# Designing an antibody Fv against UPF0235 protein RAS2_25690

Target, UPF0235 protein RAS2_25690: MSASTPNPFSRCCLPTPQGVEIKVKVVPGASRSQIAGALGDALKVQVTAPPEKGKANEAVIALLAAKFQLPRSDISLIAGATSPRKTFLVRGISLEVIVSALASS

Starting Fv, with heavy (HC) and light (LC) chains each numbered sequentially: VH: QVQLVQSGAEVKKPGSSVKVSCKASGGSFSGSQTSWVRQAPGQGLEYLGYIYPLNSVANYNEKFKGRVTITADKSTSTAYMELSSLRSEDTAVYYCARGELDEDSPKGGFLVWGQGTMVTVSS VL: DVVMTQSPLSLPVTLGQPASISCRSSQSLLSGDVPSDLNWFQQRPGQSPRRLIYKTSNRDSGVPDRFSGSGSGTDFTLKISRVEAEDVGVYYCMQNDVRPPTFGQGTKLEIK

This is the structural model for those sequences.
């Protein structure tokens, strides 16, 4: 059956031949690390790591890997290295599974 | 609580196939990864692969490429692992394992394990 | 594949005494300032594995506080501060930073 009401997390994601790209708005220096839901076309992700020297990027990768139960090597940063708005590529998983896992919050 | 119950022990001849089931109860079956691990007698643990049951996306350890097939049936909350062209060195206990969903801080997979299924390959 | 090497492979321990198990990876695991996805499992005789530690040092719910994990890079350690009779079994480390996940060969803990 068709999806008559788009899942808000699907707007954050783009399936590609290499995997699923996830647009993320990163909030570094938070009190705890968590996936805080969809924010427009981006997944809001809070991490305790500071923004400097790629530390927030590493923390987001670890959080996503644990959420999807994948090895960290399956997740890579592909855009936005120095920006709060970043894009991560996730391999070994489908868009439908990603959206389902995020919705179960 | 998520529980994983596996099918019973099997005795197989070389060259045949075995299909082990892993039925989940409690928690969400289709949103989580189910992994398969084996343990030969007196030996350590060896990873076989995983499946996401929602749309049957599976991935395999390259060592077993072409011999292992992992599938799932969402209607029965059951994952399956099939190993073909059996050899005596495939004699092992086969386990399924899963992580938890519904947590604020994800803790990864391999948290909940089935009881194991002994597969004996003998002529 | 990343090879995980445990030592010792056999660990006889007197009740009430500490135990320490080492796990070394063949390459530095993928982590910067965040903990490596290095896990520890206990397998009691005749039972399935039970996860004790995830992400290097985090105990799972219901795991006694006498168990602790530490390490980084290539060197990881599981410690049991005071061994109890119920701790008998085989302990495995496992990395899940680099595909595929790989286990150490196991350390058999026995009471002297």
């Amino acid at each position: 059956m068709s999806a008559s009401t788009p899942n808000p997390f699907s707007r954050c994601c783009l399936p590609t031949p290499q995997g699923v790209e996830i647009k993320v708005k990163v909030v570094p220096g938070a009190s705890r690390s968590q996936i805080a839901g969809a924010l427009g076309d981006a997944l809001k992700v809070q991490v305790t790591a500071p923004p400097e020297k790629g530390k927030a990027n590493e923390a987001v990768i670890a959080l996503l890997a644990a959420k999807f139960q994948l090895p960290r090597s399956d997740i890579s940063l592909i855009a936005g290295a120095t920006s709060p708005r970043k894009t991560f590529l996730v391999r070994g998983i489908s868009l439908e599974v990603i959206v389902s896992a995020l919705a179960s919050s | 609580q998520v529980q994983l119950v596996q099918s019973g022990a099997e005795v197989k001849k070389p060259g045949s196939s075995v299909k082990v089931s892993c039925k989940a109860s409690g928690g969400s079956f289709s949103g989580s990864q189910t992994s398969w691990v084996r343990q030969a007698p007196g030996q350590g643990l060896e990873y076989l692969g995983y499946i996401y049951p929602l749309n049957s996306v599976a991935n395999y350890n390259e060592k077993f490429k072409g011999r292992v097939t992992i599938t799932a049936d969402k209607s029965t909350s059951t994952a399956y692992m099939e190993l073909s062209s059996l050899r005596s060195e495939d004699t092992a206990v086969y386990y399924c394992a899963r992580g938890e969903l519904d947590e604020d801080s994800p803790k990864g997979g391999f948290l909940v394990w089935g009881q194991g299924t002994m597969v004996t390959v003998s002529s | 594949d990343v090879v995980m090497t445990q030592s010792p492979l056999s660990l006889p321990v007197t009740l009430g005494q500490p135990a320490s198990i080492s796990c070394r990876s063949s390459q530095s695991l993928l982590s910067g300032d965040v903990p490596s996805d290095l896990n520890w499992f206990q397998q009691r005789p005749g039972q399935s594995p039970r996860r004790l530690i995830y992400k290097t040092s985090n105990r799972d719910s219901g795991v006694p506080d006498r168990f602790s994990g530490s390490g980084s890079g290539t060197d990881f350690t599981l410690k049991i501060s005071r061994v109890e009779a119920e701790d008998v079994g085989v302990y495995y480390c496992m990395q899940n930073d680099v595909r595929p996940p790989t286990f150490g060969q196991g350390t058999k803990l026995e009471i002297k």

All structures and binding effects here are computed rather than measured.

## The HC loops and the surface around target Gln69

Is the HC G108Y mutant worse at binding than the reference, our starting design?

Prediction: Yes, far worse. HC Gly108 in CDR-H3 only grazes target Ala66 and Gln69, and with tyrosine there is no reliable model of the complex. The site probably lacks room for a ring, or the loop needs glycine's flexibility.

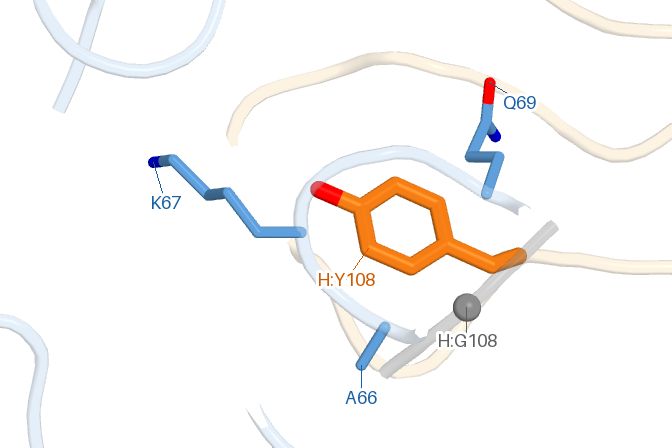
HC G108Y by target Ala66, Lys67 and Gln69, with the old side chain gray, the new orange and the target blue. The close-ups each come from a single predicted structure, whose polar contacts are dashed; the text counts only contacts that most of the models share.

Is it true that HC Y52W binds more poorly than the reference?

Prediction: Yes, it does. In CDR-H2, HC Tyr52 hydrogen-bonds to the backbone of target Phe68 and rests against Leu70, Ile93 and Val97. Tryptophan meets target Gln69 and Val97 but loses the bond, and HC Tyr50, Asp104 and Pro106 lose contacts too. The larger ring may disturb the surrounding fit.

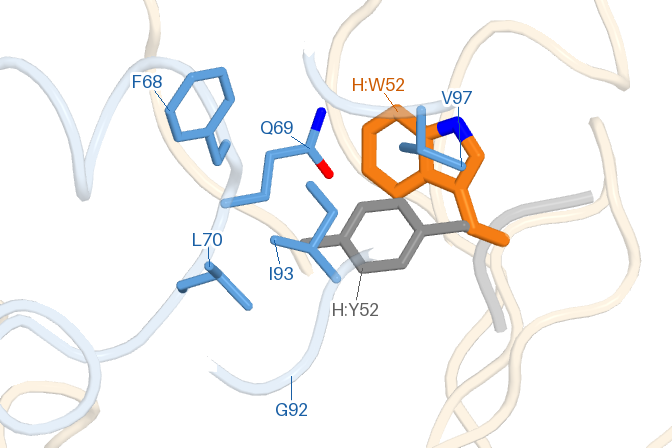
HC Y52W among target Phe68, Gln69, Leu70, Ile93 and Val97.

Does HC G109P improve or worsen binding?

Prediction: It improves it, and this mutant becomes the reference. Glycine in CDR-H3 hardly reaches target Gln69, whereas proline packs against it and may stiffen the loop. HC Gln33 gains a backbone hydrogen bond to the same residue, although HC Asp104 loses its salt bridge to target Arg32 and HC Pro106 leaves target Leu63 and Lys67.

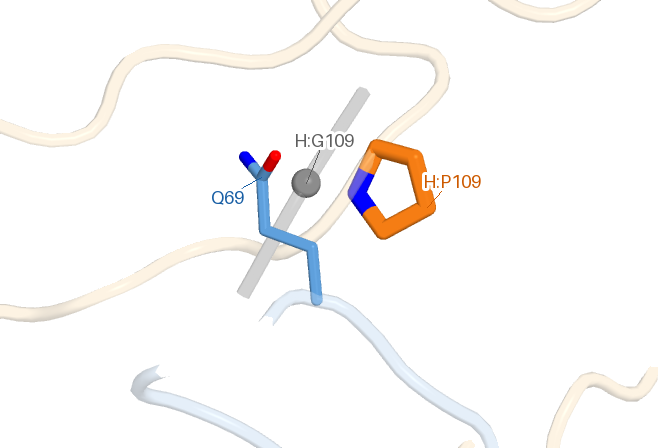
HC G109P beside target Gln69.

Would you expect HC V57Y to improve, impair or maintain binding?

Prediction: It likely improves it, and the edit is kept. Valine in CDR-H2 only brushes target Gly92, Ile93 and Ser94, while tyrosine lies against all three. Covering this loop with a broad ring seems to outweigh the contact lost between HC Tyr52 and target Leu70.

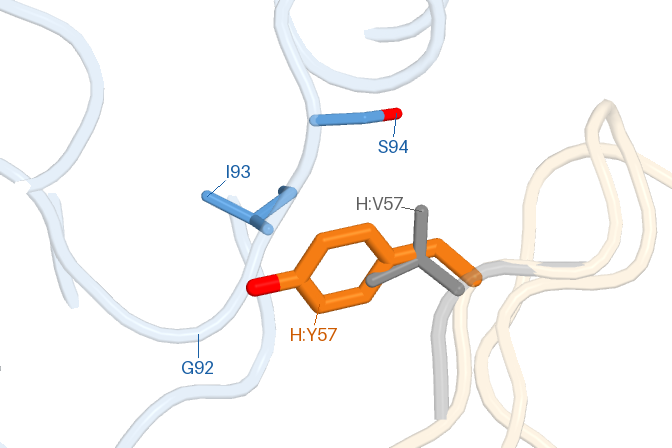
HC V57Y by target Gly92, Ile93 and Ser94.

## Both chains along target Glu58 to Ser73

Does LC V98I do anything to binding?

Prediction: Yes, it strengthens it, and the edit joins the reference. Valine and isoleucine in CDR-L3 both merely skim target Pro71 and Ser73, so the contacts do not explain the gain.

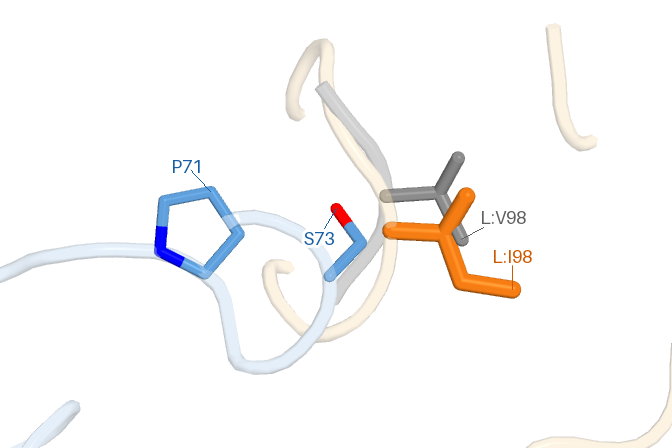
LC V98I near target Pro71 and Ser73.

Is the HC Q33V mutant a weaker binder than the reference?

Prediction: Yes, much weaker. HC Gln33 in CDR-H1 packs against target Gln69 and shares hydrogen bonds with it involving both backbones. With valine, the Fv has no dependable placement. A short, branched side chain probably cannot replace glutamine's reach and polar tip.

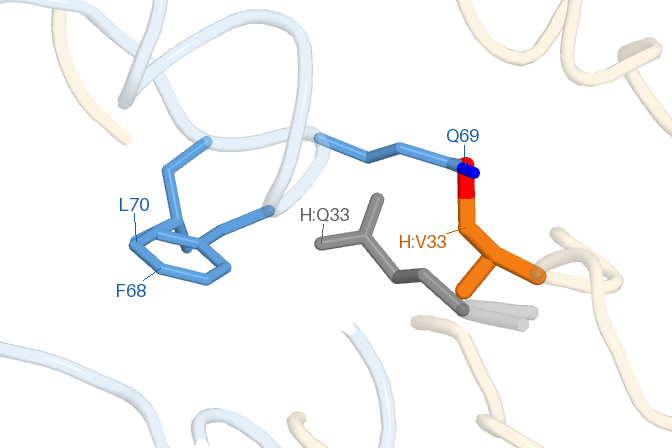
HC Q33V by target Phe68, Gln69 and Leu70.

Would you agree with a colleague who expects HC Y52H to weaken binding?

Prediction: Yes, it weakens it greatly. Tyrosine bonds to the backbone of target Phe68 and contacts Ile93 and Val97, while histidine yields no trustworthy complex. Since tryptophan also falls short, tyrosine's particular length and hydroxyl seem to matter more than aromaticity alone.

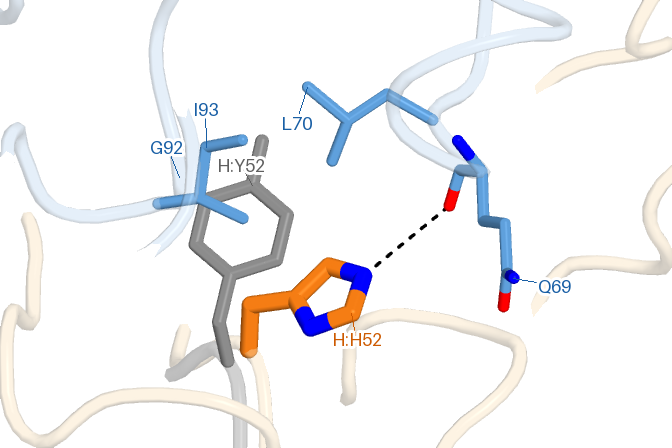
HC Y52H near target Gln69, Leu70, Gly92 and Ile93, with the old binder laid onto the new pose.

Is binding better or worse with LC G32K?

Prediction: Worse. Both residues make only glancing contact with target Glu58, but the CDR-L1 neighbour LC Asp33 loses its salt bridge to target Lys55. The added positive charge may disturb that pair without finding a partner of its own.

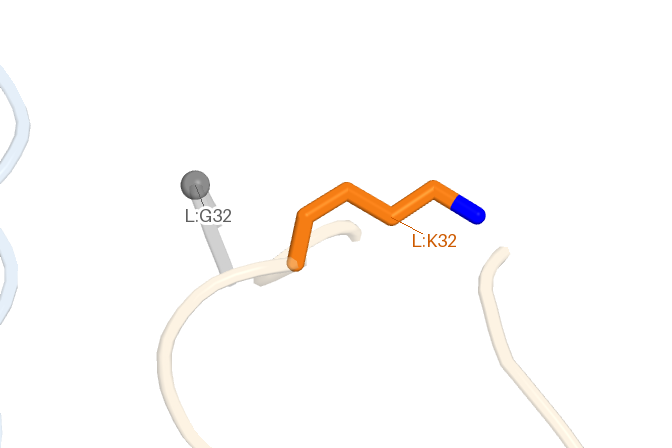
LC G32K, with the old binder laid onto the new pose.

Do HC Q33K, HC P109S and LC S31Y together improve, impair or maintain binding?

Prediction: They likely impair it severely. HC Lys33 keeps part of glutamine's bonding to target Gln69, while HC Ser109 gives up proline's packing there. LC Tyr31 trades serine's hydrogen bond to target Glu58 for packing against Glu58, Ile61 and Arg72. Either site could be responsible, as no edit is isolated.

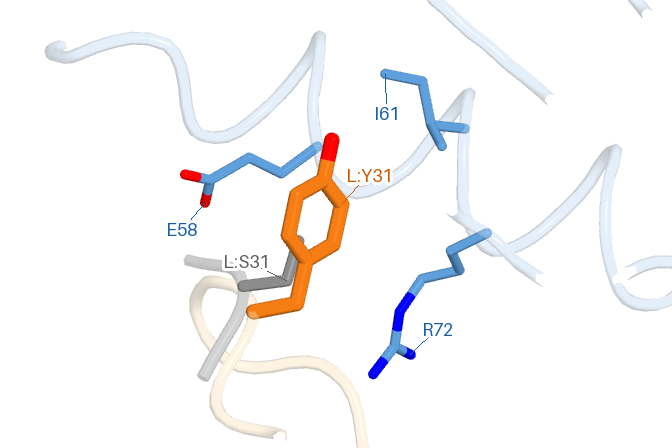
LC S31Y among target Glu58, Ile61 and Arg72.

Does combining HC Q33L, HC Y52I and LC D97L change binding?

Prediction: Yes, it weakens it sharply, leaving no credible bound arrangement. In the reference, the HC residues bond to target Gln69 and Phe68, and LC Asp97 forms a salt bridge with target Arg72. Nonpolar side chains offer neither hydrogen bonds nor charge, a plausible cause, though the blame cannot be divided.

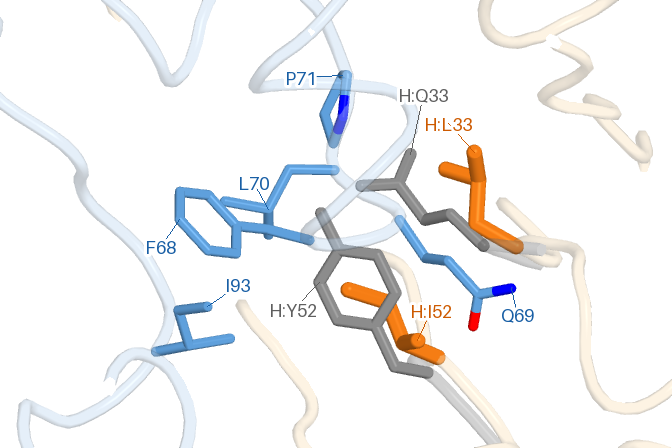
HC Y52I and Q33L near target Phe68, Gln69 and Ile93, with the old binder laid onto the new pose.

## Around target Gly92 and Asp74

Is the mutant with HC Y50I, HC L54Q and LC N96Y worse at binding than the reference?

Prediction: Yes, far worse. HC Ile50 loses tyrosine's hydrogen bond to the backbone of target Gly92. HC Gln54 swaps leucine's packing against target Glu96 and Val97 for a bond to Ser100. LC Tyr96, replacing a scarcely engaged asparagine, covers target Gln69 to Pro71 and bonds to the Gln69 backbone, while CDR-H1's bonds to that residue rearrange. The new contacts apparently do not repay the combined losses.

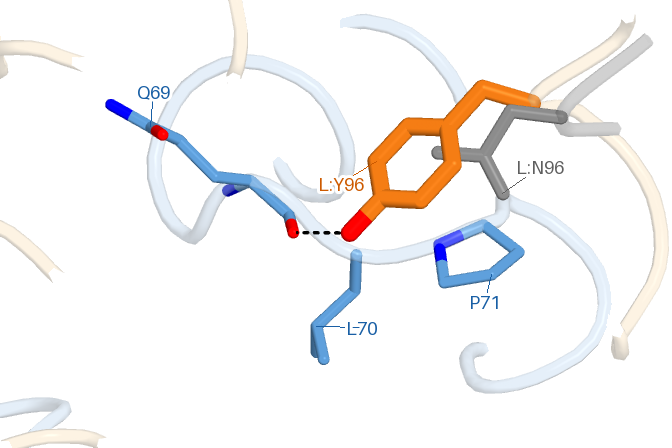
LC N96Y by target Gln69, Leu70 and Pro71.

Is it true that LC R99N binds less well than the reference?

Prediction: Yes, by a wide margin. LC Arg99 in CDR-L3 makes a salt bridge with target Asp74 and a backbone hydrogen bond to Ser73. Asparagine gives no reliable complex, probably because it lacks both the length and the charge.

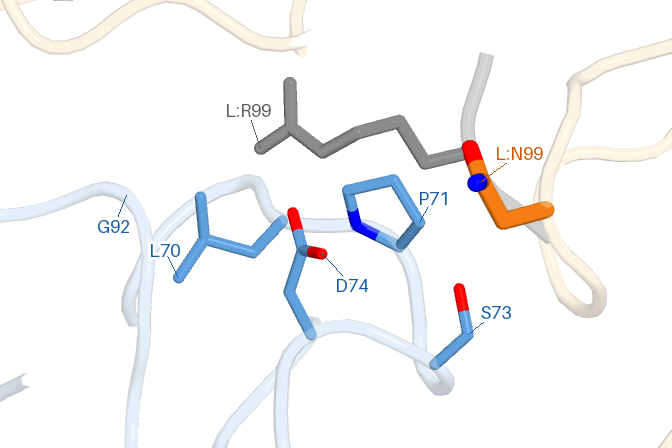
LC R99N near target Pro71, Ser73 and Asp74.

Does HC Y50M help or hurt binding?

Prediction: It hurts it badly. HC Tyr50 in CDR-H2 bonds to the backbone of target Gly92, and with methionine the Fv's position becomes uncertain. Like isoleucine earlier, methionine has no hydroxyl, suggesting that hydrophobic bulk is insufficient here.

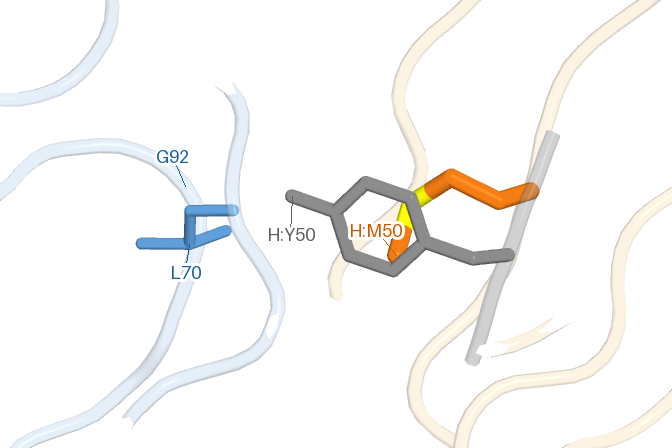
HC Y50M beside target Leu70 and Gly92.

Will HC Q33W, HC Y50N and LC R99H improve, impair or maintain binding?

Prediction: They likely impair it greatly, and no convincing complex emerges. The original residues hold target Gln69, Gly92 and Asp74, respectively. Tryptophan is bulkier, asparagine shorter and histidine mostly uncharged, so each could contribute.

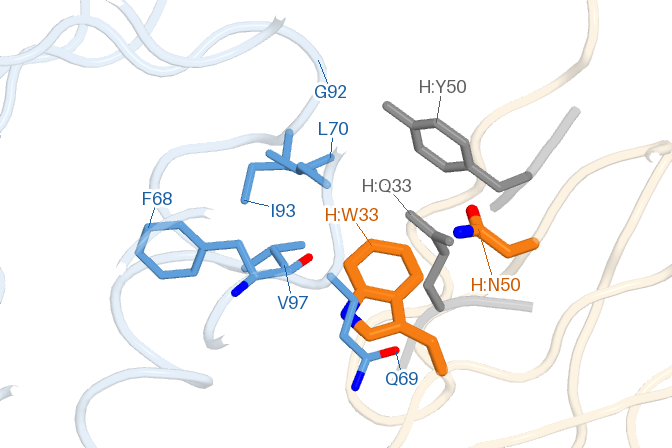
HC Q33W and Y50N near target Phe68, Gln69, Leu70 and Gly92.

## CDR-L1, CDR-H3 and the target's helical face

Does LC L30W have any effect on binding?

Prediction: Yes, it weakens it. Leucine in CDR-L1 just reaches target Arg72, while tryptophan presses against both Glu58 and Arg72. However, LC Asp33 loses its salt bridge to target Lys55, so the bulk may shift the loop.

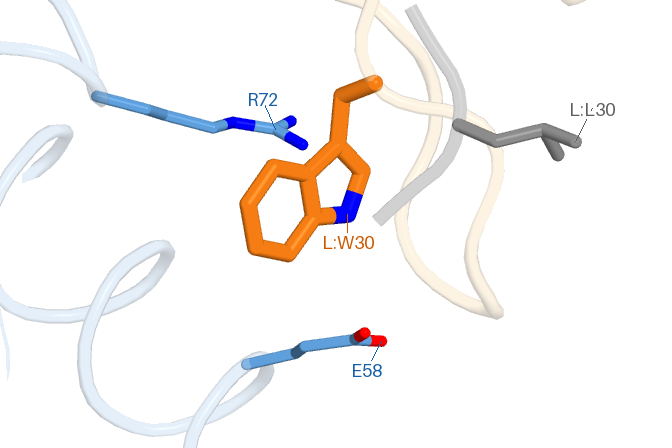
LC L30W by target Glu58 and Arg72.

Is the mutant with HC Q33I, HC P106L and LC N96I a poorer binder than the reference?

Prediction: Yes, poorer, and it docks differently. HC residue 33 moves from target Gln69 to Pro71, and HC residue 106 from target Ala66 to Glu58. LC residue 96 grazes target Arg91 instead of Pro71 and Arg72. Losing glutamine's bonds may permit the shift, but the edits are not separated.

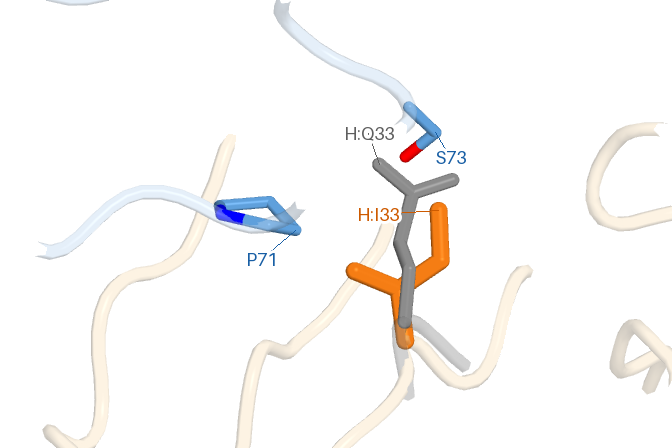
HC Q33I near target Pro71 and Ser73, with the old binder laid onto the new pose.

Does LC L30A weaken binding, as a colleague might suppose?

Prediction: No, binding is comparable, and the reference stays. Alanine, like leucine, only brushes target Arg72. This position appears to tolerate a smaller side chain more readily than a much larger one.

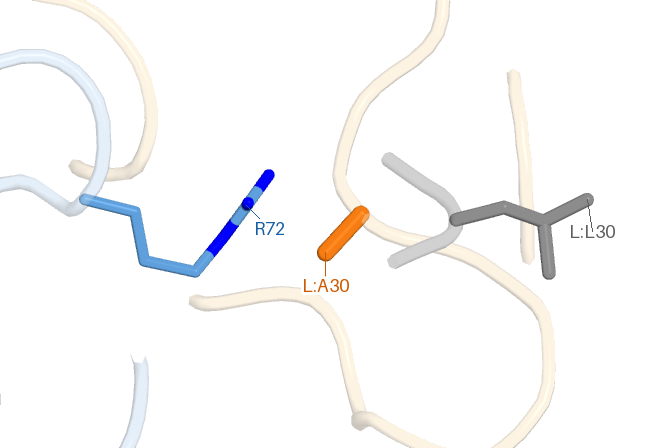
LC L30A beside target Arg72.

Do HC E100F, HC P106E and LC D33N improve or worsen binding?

Prediction: They improve it, and all three are kept. HC Phe100 makes a backbone hydrogen bond to target Gln69, which glutamate hardly reaches. HC Glu106 loosens proline's contact with target Ala66, and LC Asn33 stays against target Lys55 without aspartate's salt bridge.

Nearby, HC Leu101 gains a backbone bond to target Lys67 and packing against Phe68, and HC Ser105 meets target Lys67. HC Ser32 and Gln33 surrender some contacts with target Gln69. CDR-H3 seems to settle closer to the target, though no single edit can take the credit.

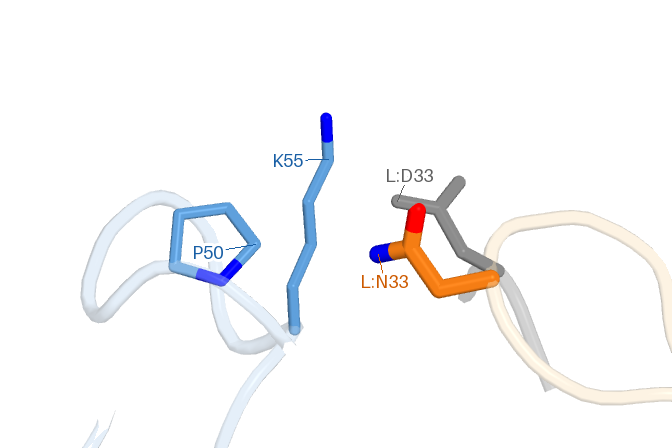
LC D33N near target Pro50 and Lys55.

## The whole interface

The best design carries HC V57Y, E100F, P106E and G109P with LC D33N and V98I. It is predicted to bind far better than the start, through a confidently modelled interface.

Its sequence: VH: QVQLVQSGAEVKKPGSSVKVSCKASGGSFSGSQTSWVRQAPGQGLEYLGYIYPLNSYANYNEKFKGRVTITADKSTSTAYMELSSLRSEDTAVYYCARGFLDEDSEKGPFLVWGQGTMVTVSS VL: DVVMTQSPLSLPVTLGQPASISCRSSQSLLSGNVPSDLNWFQQRPGQSPRRLIYKTSNRDSGVPDRFSGSGSGTDFTLKISRVEAEDVGVYYCMQNDIRPPTFGQGTKLEIK

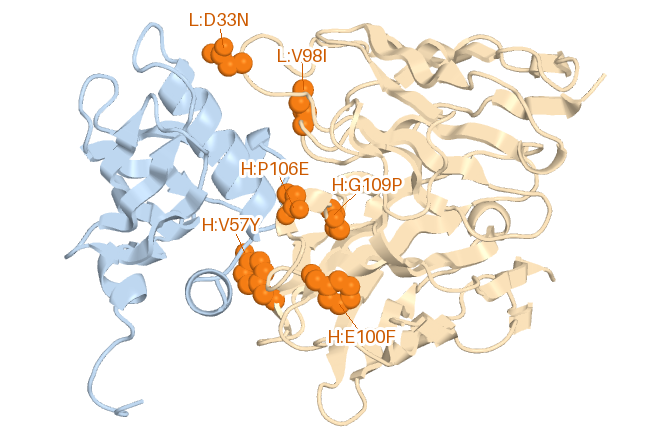
The final complex, with the target pale blue, the binder pale orange and side chains that differ from the start as orange spheres.

What does this target want from a binder? The predictions favor hydrogen bonds to its exposed backbone: HC Gln33 to target Gln69, HC Tyr52 to target Phe68 and HC Tyr50 to target Gly92. They favor a broad ring at HC 57 over target Gly92 to Ser94, and glycine at HC 108 followed by proline against target Gln69. Complementary charges pair LC Arg99 with target Asp74 and LC Asp97 with target Arg72, though the latter pair is never tested alone.

The predictions argue against replacing those polar anchors, adding bulk at HC 108 or LC 30, and placing lysine at LC 32. The salt bridge to target Lys55 appears dispensable, at least alongside the CDR-H3 edits.